# Editing a nanobody against a Bradyrhizobium DUF6894 protein

The target is a DUF6894 domain-containing protein from Bradyrhizobium.

Target sequence: MPRYFFHFEGQQPHTDTTGEVLASDAAAWREAVRLSRDVEHALRPGDSWTLGVYEGDEPVFVLAMVTRRFR

Starting nanobody, numbered sequentially along the chain: QVQLQESGGGLVQAGGSLRLSCAASGFTDSRGAMGWYRQAPGKEREFVAWILHTAFKIYADSVKGRFTISRDNAKNTVYLQMNSLKPEDTAVYYCARSGSDDDLSFLYWGQGTQVTVSS

Structure prediction before any mutation:
Amino acid sequence: MPRYFFHFEGQQPHTDTTGEVLASDAAAWREAVRLSRDVEHALRPGDSWTLGVYEGDEPVFVLAMVTRRFR
Amino acid sequence: QVQLQESGGGLVQAGGSLRLSCAASGFTDSRGAMGWYRQAPGKEREFVAWILHTAFKIYADSVKGRFTISRDNAKNTVYLQMNSLKPEDTAVYYCARSGSDDDLSFLYWGQGTQVTVSS
């Protein structure tokens, strides 16, 4: 089964050195959505983040959130 | 029935350290994000630290460099190592965990543990 890696990129990078064995790209997409929602609980105005999903070294998905604070 | 149980609070002198623990039970998996919030008397509850099951960590600016969050997924337990404690860290510390169902925006809360830092 494929191994997927979930890297946070940009200003606060975090490299996933373990990865997760998942059945398909669809399963990897569901995990990416779960991770993005978990980050939401700590999201503050002005934060931004990018989540890259890889099978081995091959990019599969990118999810990103950009927020701006004007006050 | 889901439950979060905090432990490790207490009284400590400024500059000291404490380690908080929170054990989660009744959840169907260990993939929920977990973390800590705190509430001082007369103040609103504020974010402290958050950790995803992949070990990605997020800290409030006021605790960066002094507090370290970690987790043991096999035990469904999150830890908060608090070093260089200040009187301003005095609060009830609440453990929180995201849901494992279709609505990850829902948070489960513990009962809280008192941390008191004396000068």
């Amino acid at each position: 089964m494929p191994r997927y890696f979930f890297h946070f990129e940009g200003q606060q990078p975090h490299t996933d050195t373990t990865g997760e064995v998942l059945a398909s790209d669809a399963a990897a997409w569901r995990e990416a959505v779960r991770l993005s929602r978990d980050v939401e609980h700590a999201l503050r105005p002005g934060d931004s983040w990018t989540l890259g999903v890889y099978e081995g070294d091959e990019p599969v998905f990118v999810l990103a959130m950009v927020t701006r604070r004007f006050r | 029935q889901v439950q979060l149980q905090e432990s490790g609070g207490g009284l400590v002198q400024a500059g000291g350290s404490l380690r908080l623990s929170c054990a989660a039970s009744g959840f169907t998996d260990s993939r929920g994000a977990m973390g800590w919030y705190r509430q001082a008397p007369g103040k609103e509850r504020e974010f402290v630290a958050w950790i995803l099951h992949t070990a990605f960590k997020i800290y409030a600016d006021s605790v960066k460099g002094r507090f370290t969050i970690s987790r043991d997924n096999a035990k469904n337990t999150v830890y908060l190592q608090m070093n260089s404690l200040k009187p301003e860290d005095t609060a009830v510390y609440y453990c929180a965990r995201s849901g494992s169902d279709d609505d990850l925006s829902f948070l489960y809360w513990g009962q809280g543990t008192q941390v008191t830092v004396s000068s």

Every structure and binding outcome described here is a computational prediction, not a measurement.

## 1. What do K to P at position 57 and L to D at position 104 do?

The pair is predicted to be harmless, and the starting design remains the baseline. In the binder's CDR2 loop, K57 has no consistent contact, and proline only grazes target Q12 and H14. In CDR3, L104 rests against target R34 and R37 and makes a backbone hydrogen bond to H41, while aspartate just brushes R37. The leucine's contacts appear dispensable.

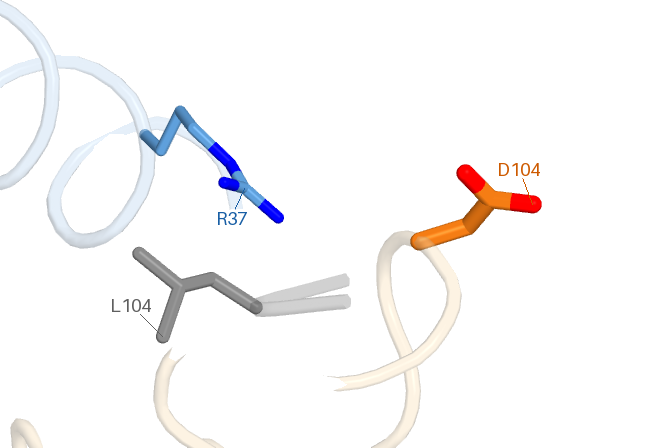
L to D at position 104 near target R37, with the old binder laid onto the new pose, the old side chain gray, the new one orange and the target blue. Here and below, any dashes link polar atoms that lie close in one sampled model; a bond that most other predictions lack is treated as absent in the text.

## 2. How do R to Y at position 31 and F to I at position 56 fare?

The modelled interaction gets weaker, so both edits are dropped. In the baseline, binder R31 forms salt bridges with target E20 and E31, and binder F56 lies against target F8, H14 and V39. The candidate cannot be placed reliably on the target, so its contacts are unknown. Losing the positive charge, the phenyl ring at 56, or both could be responsible.

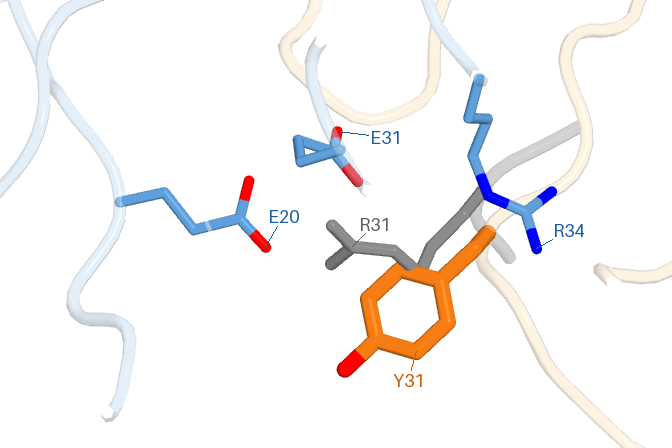
R to Y at position 31, with target E20, E31 and R34.

## 3. What happens with A to G at position 55?

This edit is predicted to be helpful and enters the baseline. Alanine and glycine both just skim target H14, so direct contacts do not explain the gain. Glycine allows more backbone shapes and may let CDR2 settle more comfortably. Elsewhere, a close approach between two positive charges, binder R31 and target R34, disappears.

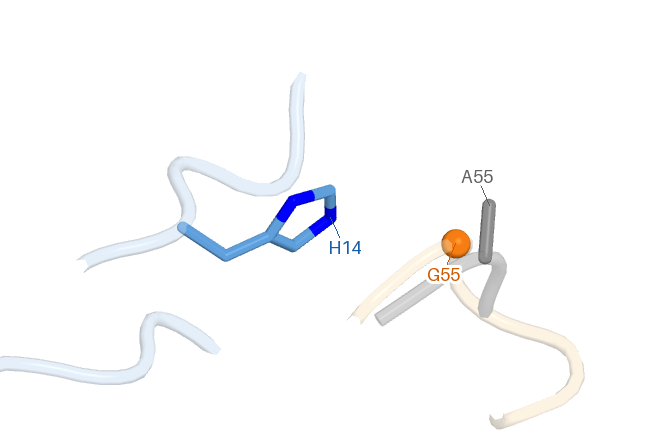
A to G at position 55, beside target H14.

## 4. What about G to D at position 32 with G to E at position 55?

Together they are predicted to be harmful, and the baseline keeps both glycines. Binder D32 gains a salt bridge with target R34, and binder Y59 gains a backbone hydrogen bond to target Q12. Binder E55 still hardly meets target H14. These contacts do not account for the decline. The cost may lie in fitting charged side chains where there were none, though the two edits cannot be separated.

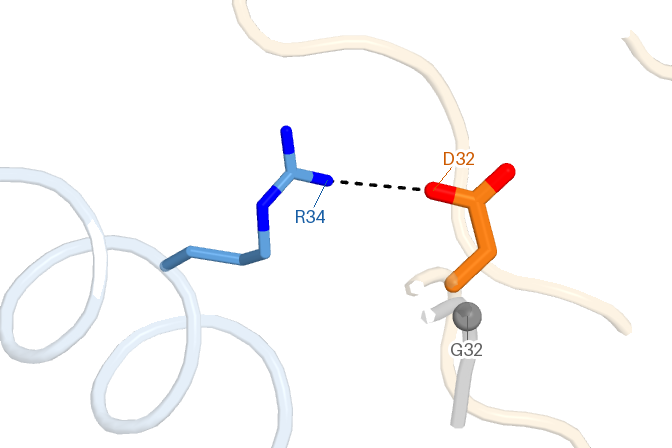
G to D at position 32, with target R34.

## 5. How does S to R at position 105 play out?

The modelled interaction stays about the same, and serine is retained. Either residue makes only glancing contact with target H41. The long, charged arginine finds no partner, which suggests that it is simply tolerated at the rim of the interface.

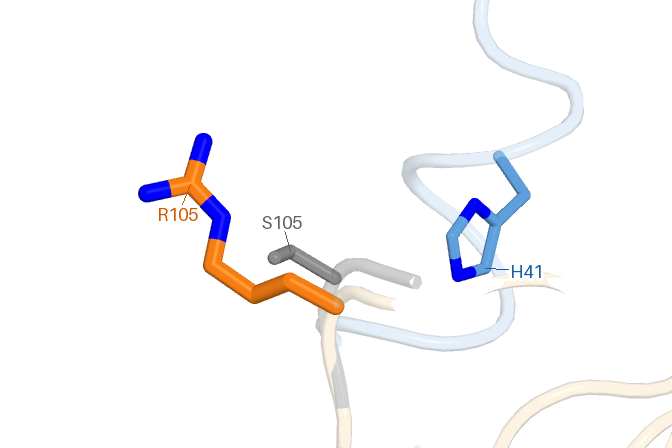
S to R at position 105, near target H41.

## 6. What does L to Y at position 52 do?

It is predicted to be very harmful and is discarded. Binder L52 nestles among target F8, L35, D38 and V39, a mostly hydrophobic patch where a strand meets a helix. With tyrosine, no dependable binding arrangement emerges. A reasonable inference is that its larger ring and polar tip do not fit the space that leucine fills.

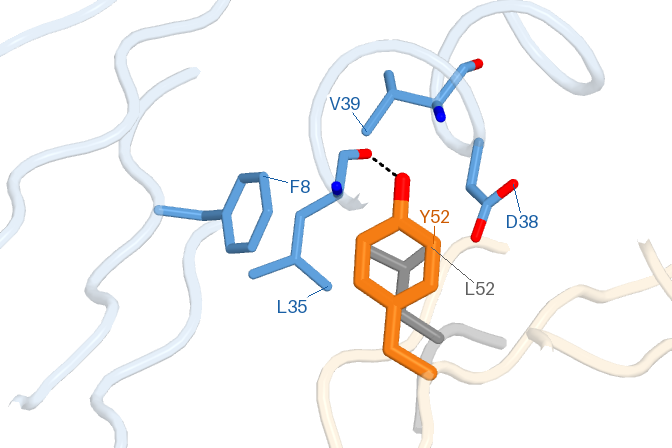
L to Y at position 52, with target F8, L35, D38 and V39.

## 7. What follows from D to G at position 101 and L to D at position 104?

This candidate's edits are predicted to be harmless, and the baseline stands. Glycine removes the salt bridge from binder D101 to target R34, and aspartate at 104 again keeps only a faint contact with target R37. Both CDR3 positions seem to contribute little, perhaps because exposed contacts compete with water.

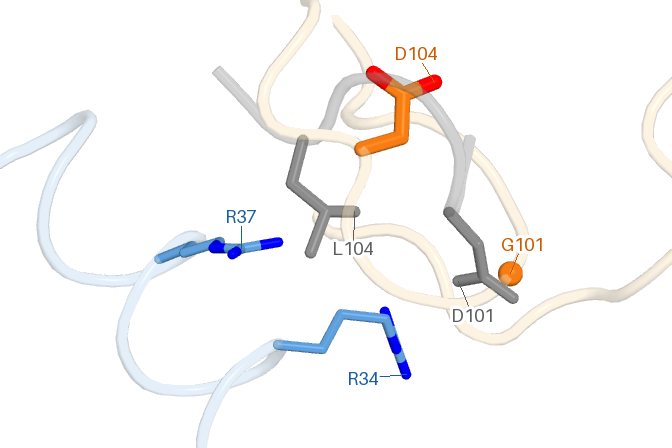
L to D at position 104 and D to G at position 101, with target R34 and R37.

## 8. How do T to I at position 54 and S to Y at position 100 fare?

The modelled interaction gets stronger, and both edits are carried forward. Isoleucine keeps threonine's backbone hydrogen bond to target H14 and its contact with L35, and also reaches F8. Replacing a hydroxyl with hydrocarbon plausibly suits this oily patch.

Binder S100 only grazes target R34, and tyrosine has no consistent contact at this stage, but neither edit is tested alone. The gain comes even though binder D101 loses its salt bridge and binder R31 again sits near the like charge of target R34.

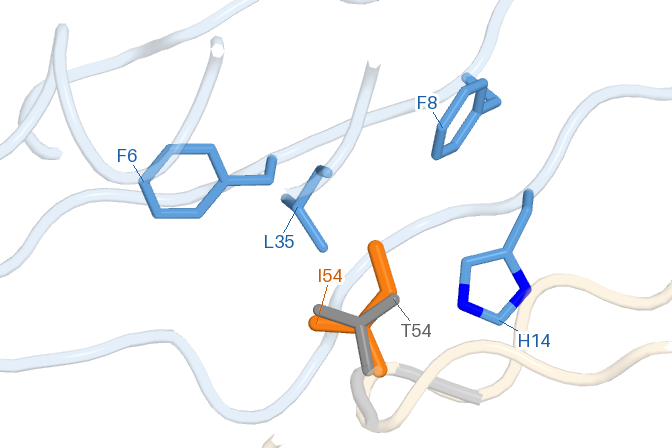
T to I at position 54, with target F6, F8, H14 and L35.

## 9. What happens with L to D at position 52?

The modelled interaction gets much weaker, so leucine stays. Of the patch formed by target F8, L35, D38 and V39, aspartate holds on to L35 alone. New contacts from binder Y59 and K64 to target Q12 do not compensate. A short, charged side chain is a poor cover for hydrophobic surface. Taken with the tyrosine result, this suggests that position 52 needs both leucine's size and its nonpolar character.

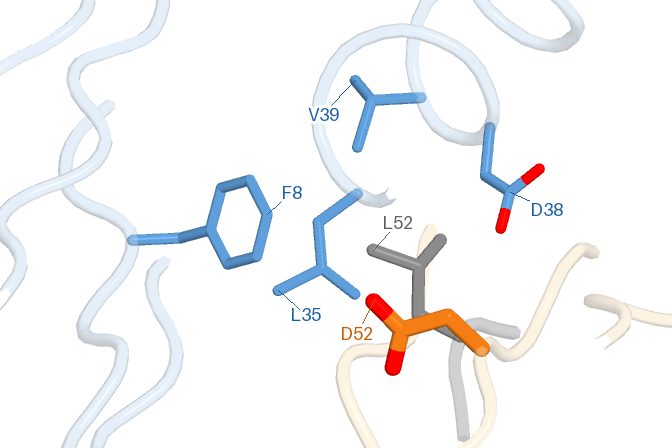
L to D at position 52, with target F8, L35, D38 and V39.

## 10. What comes of R to E at position 31, A to K at position 33, H to K at position 53 and I to H at position 54?

The combination is predicted to be very harmful, and none of it is kept. Binder E31 loses arginine's salt bridges and puts a negative charge near target E20. The other edits add polar contacts: binder K33 pairs with target D38, binder K53 pairs with target E20 and E31, and binder H54 hydrogen bonds to those same glutamates while leaving target F8.

However, the nanobody shifts on the target. Binder Y37 and W50 lose their hydrogen bonds to the target backbone, and binder F47 parts from target A42. The new charge pairs apparently cannot make up for a disturbed fit, though no single edit can be blamed.

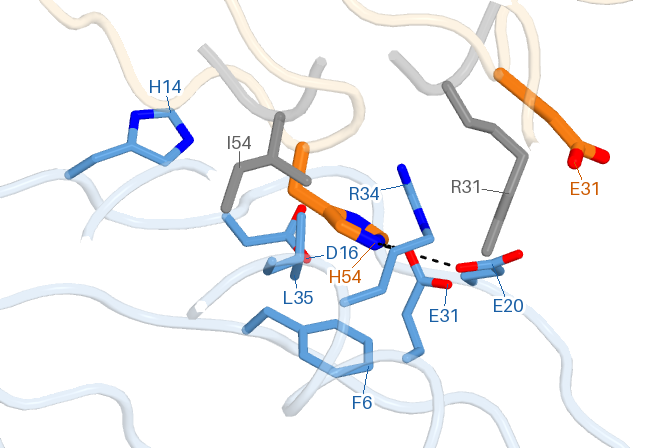
I to H at position 54 and R to E at position 31, with target F6, H14, E20, E31, R34 and L35.

## 11. What does I to L at position 58 do?

The swap is predicted to be harmless, and the baseline is unchanged. Isoleucine sits against target V39 and A42, whereas leucine meets them and Q12 only lightly. The two side chains are equally large and both hydrophobic, and this position seems forgiving about their shape.

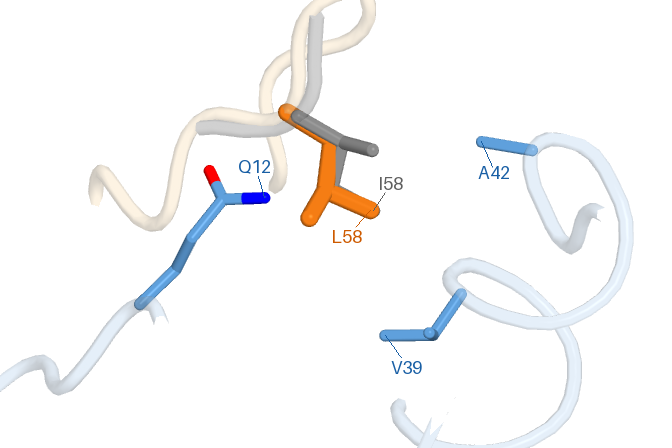
I to L at position 58, with target Q12, V39 and A42.

## 12. What about R to K at position 31 with F to I at position 56?

With these edits the modelled interaction gets weaker, and the candidate is set aside. Lysine preserves the salt bridges to target E20 and E31 and the backbone hydrogen bond to R34. Isoleucine keeps target F8 and H14 but no longer reaches V39, and binder L52 loses touch with target F8. Thinner hydrophobic packing is the likelier cause, although a cost from lysine cannot be excluded.

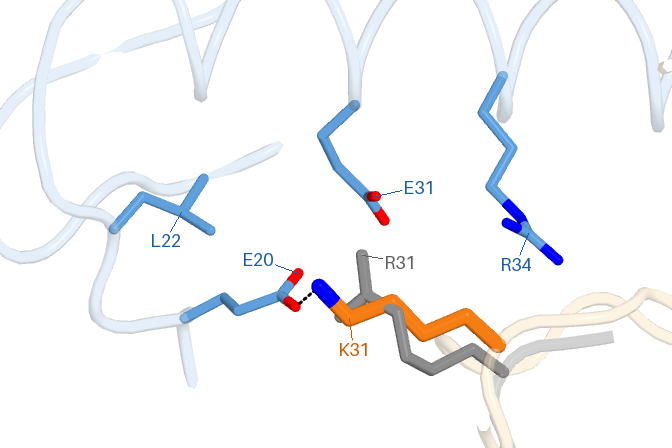
R to K at position 31, with target E20, L22, E31 and R34.

## 13. How do G to Y at position 55 and L to Y at position 104 play out?

They are predicted to be very harmful and are not adopted. In the current baseline, binder G55 just skims target H14, and binder L104 no longer has a consistent contact. The candidate's placement is too uncertain to read contacts from. Since position 104 tolerates aspartate and position 55 does best with glycine, crowding at 55 is a plausible but unproven explanation.

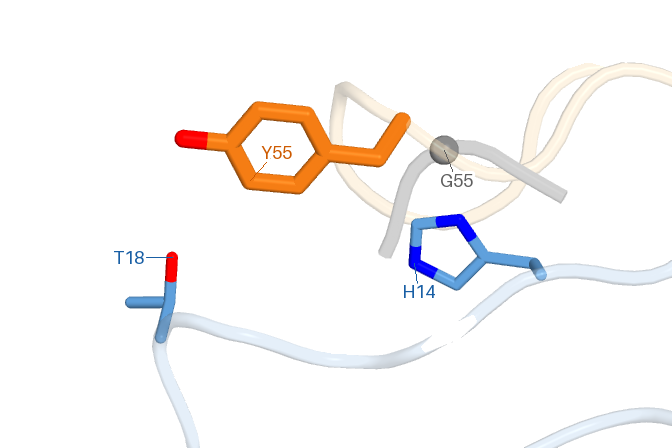
G to Y at position 55, with target H14 and T18.

## 14. What happens with W to Y at position 50?

This edit is predicted to be harmful, so tryptophan remains. Binder W50 lies against target H41 and A42 and hydrogen bonds to the backbone of D38. Tyrosine touches target D38 and H41 but loses both the hydrogen bond and A42. The broad indole, with its own hydrogen bond donor, seems to match this stretch of helix better than the smaller ring.

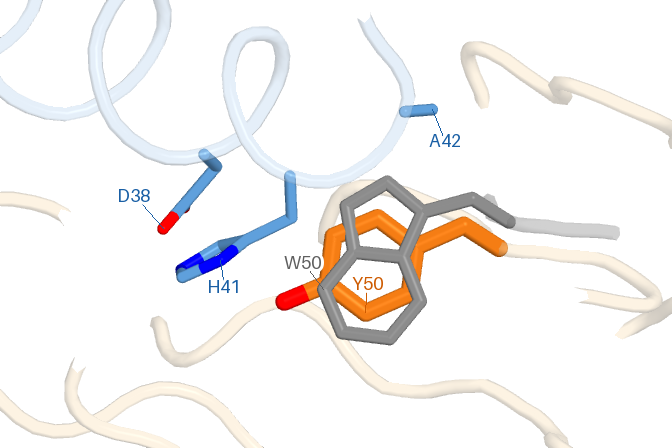
W to Y at position 50, with target D38, H41 and A42.

## 15. What does A to V at position 33 do?

The modelled interaction gets much weaker, and the baseline keeps alanine. Both residues touch target D38, but with valine the hydrogen bond from binder S98 to that aspartate disappears. A new one from binder H53 to target E20 does not offset the damage. Space here is probably tight, a reading that also fits the candidate carrying lysine at 33.

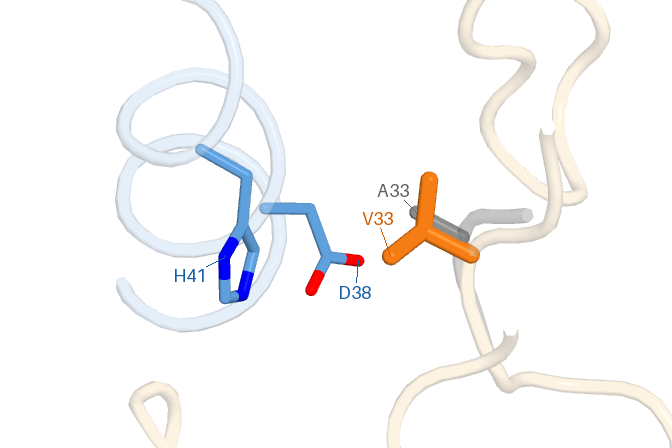
A to V at position 33, with target D38 and H41.

## 16. What comes of G to A at position 32, H to S at position 53, I to L at position 58 and G to V at position 99?

The set is predicted to be helpful, and all four edits join the baseline. At position 53, histidine's hydrogen bond to target E31 gives way to one from serine to target R34. Leucine at 58 keeps target V39 and trades A42 for Q12. Binder A32 only brushes target R34, as glycine does, and position 99 still has no lasting contact.

Neighbors gain too: binder Y59 and K64 engage target Q12, and binder Y100 now hydrogen bonds to target R34. The benefit may come from a joint adjustment of the loops. The edit at 58 makes little difference alone, and the others are not isolated.

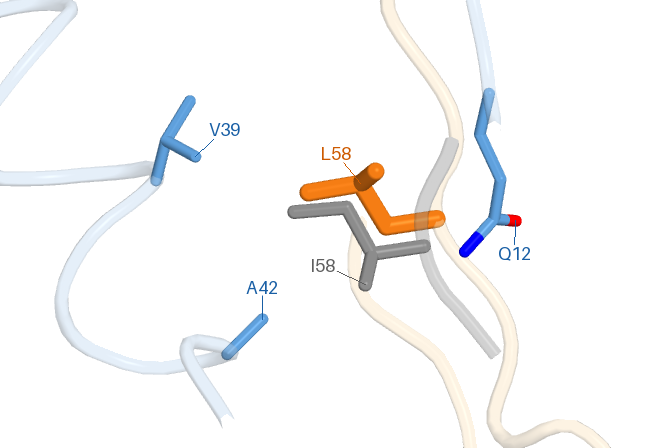
I to L at position 58, with target Q12, V39 and A42.

## 17. How do F to W at position 56 and D to T at position 103 fare?

This pair is predicted to be very harmful and is dropped. Threonine preserves the backbone hydrogen bond to target R37. Tryptophan keeps phenylalanine's partners, reaches target W49 and hydrogen bonds to the backbone of Q12. Yet binder L52 loses target L35, binder L58 loses target V39, and binder Y100 loses its hydrogen bond to target R34. The larger ring may gain its contacts by displacing its neighbors, though the edit at 103 could also contribute.

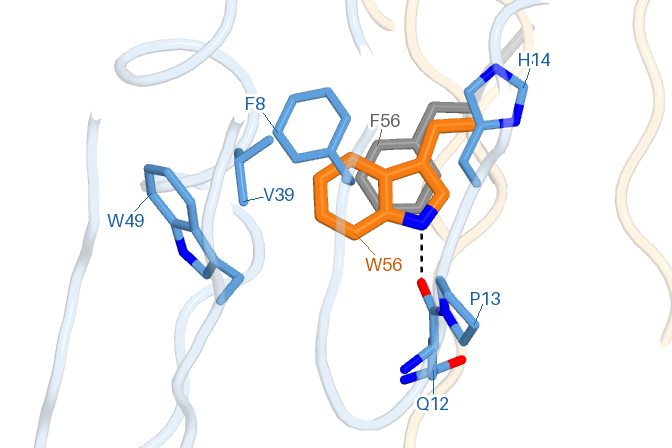
F to W at position 56, with target F8, Q12, P13, H14, V39 and W49.

## What does this target want from a binder?

The best design is candidate 16: QVQLQESGGGLVQAGGSLRLSCAASGFTDSRAAMGWYRQAPGKEREFVAWILSIGFKLYADSVKGRFTISRDNAKNTVYLQMNSLKPEDTAVYYCARSVYDDDLSFLYWGQGTQVTVSS

It differs from the start in carrying A32, S53, I54, G55, L58, V99 and Y100. Its modelled interaction is much stronger than the starting design's, and the interface is predicted with moderate confidence.

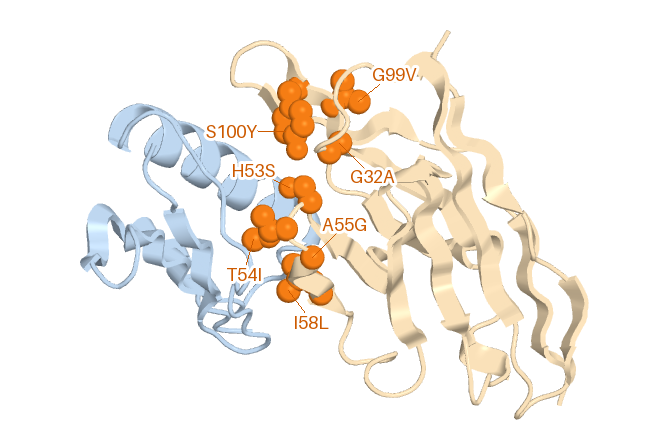
The whole final complex, with the target pale blue, the binder pale orange and side chains that differ from the start as orange spheres.

The predictions favor a closely fitted hydrophobic CDR2 over target F8, L35 and V39. The clearest requirement is leucine at binder position 52. Isoleucine at 54 and phenylalanine at 56 complete the patch, though their evidence comes from combined edits. Glycine is preferred at 55, and 58 accepts isoleucine or leucine.

Along the target helix at D38, H41 and A42, the predictions favor tryptophan at binder position 50 and a small alanine at 33, with binder Y37, F47 and S98 keeping their contacts. A positive residue at binder position 31 complements target E20 and E31, while binder S53 and Y100 offer hydrogen bonds to target R34. Binder positions 101, 104 and 105 look more permissive.

The predictions argue against bulk at binder position 33 and probably 55, against tyrosine or aspartate at 52, and, less certainly, against resizing F56 or removing the positive charge at 31. Extra salt bridges and hydrogen bonds do not ensure stronger predicted binding, especially when existing contacts are lost along the way.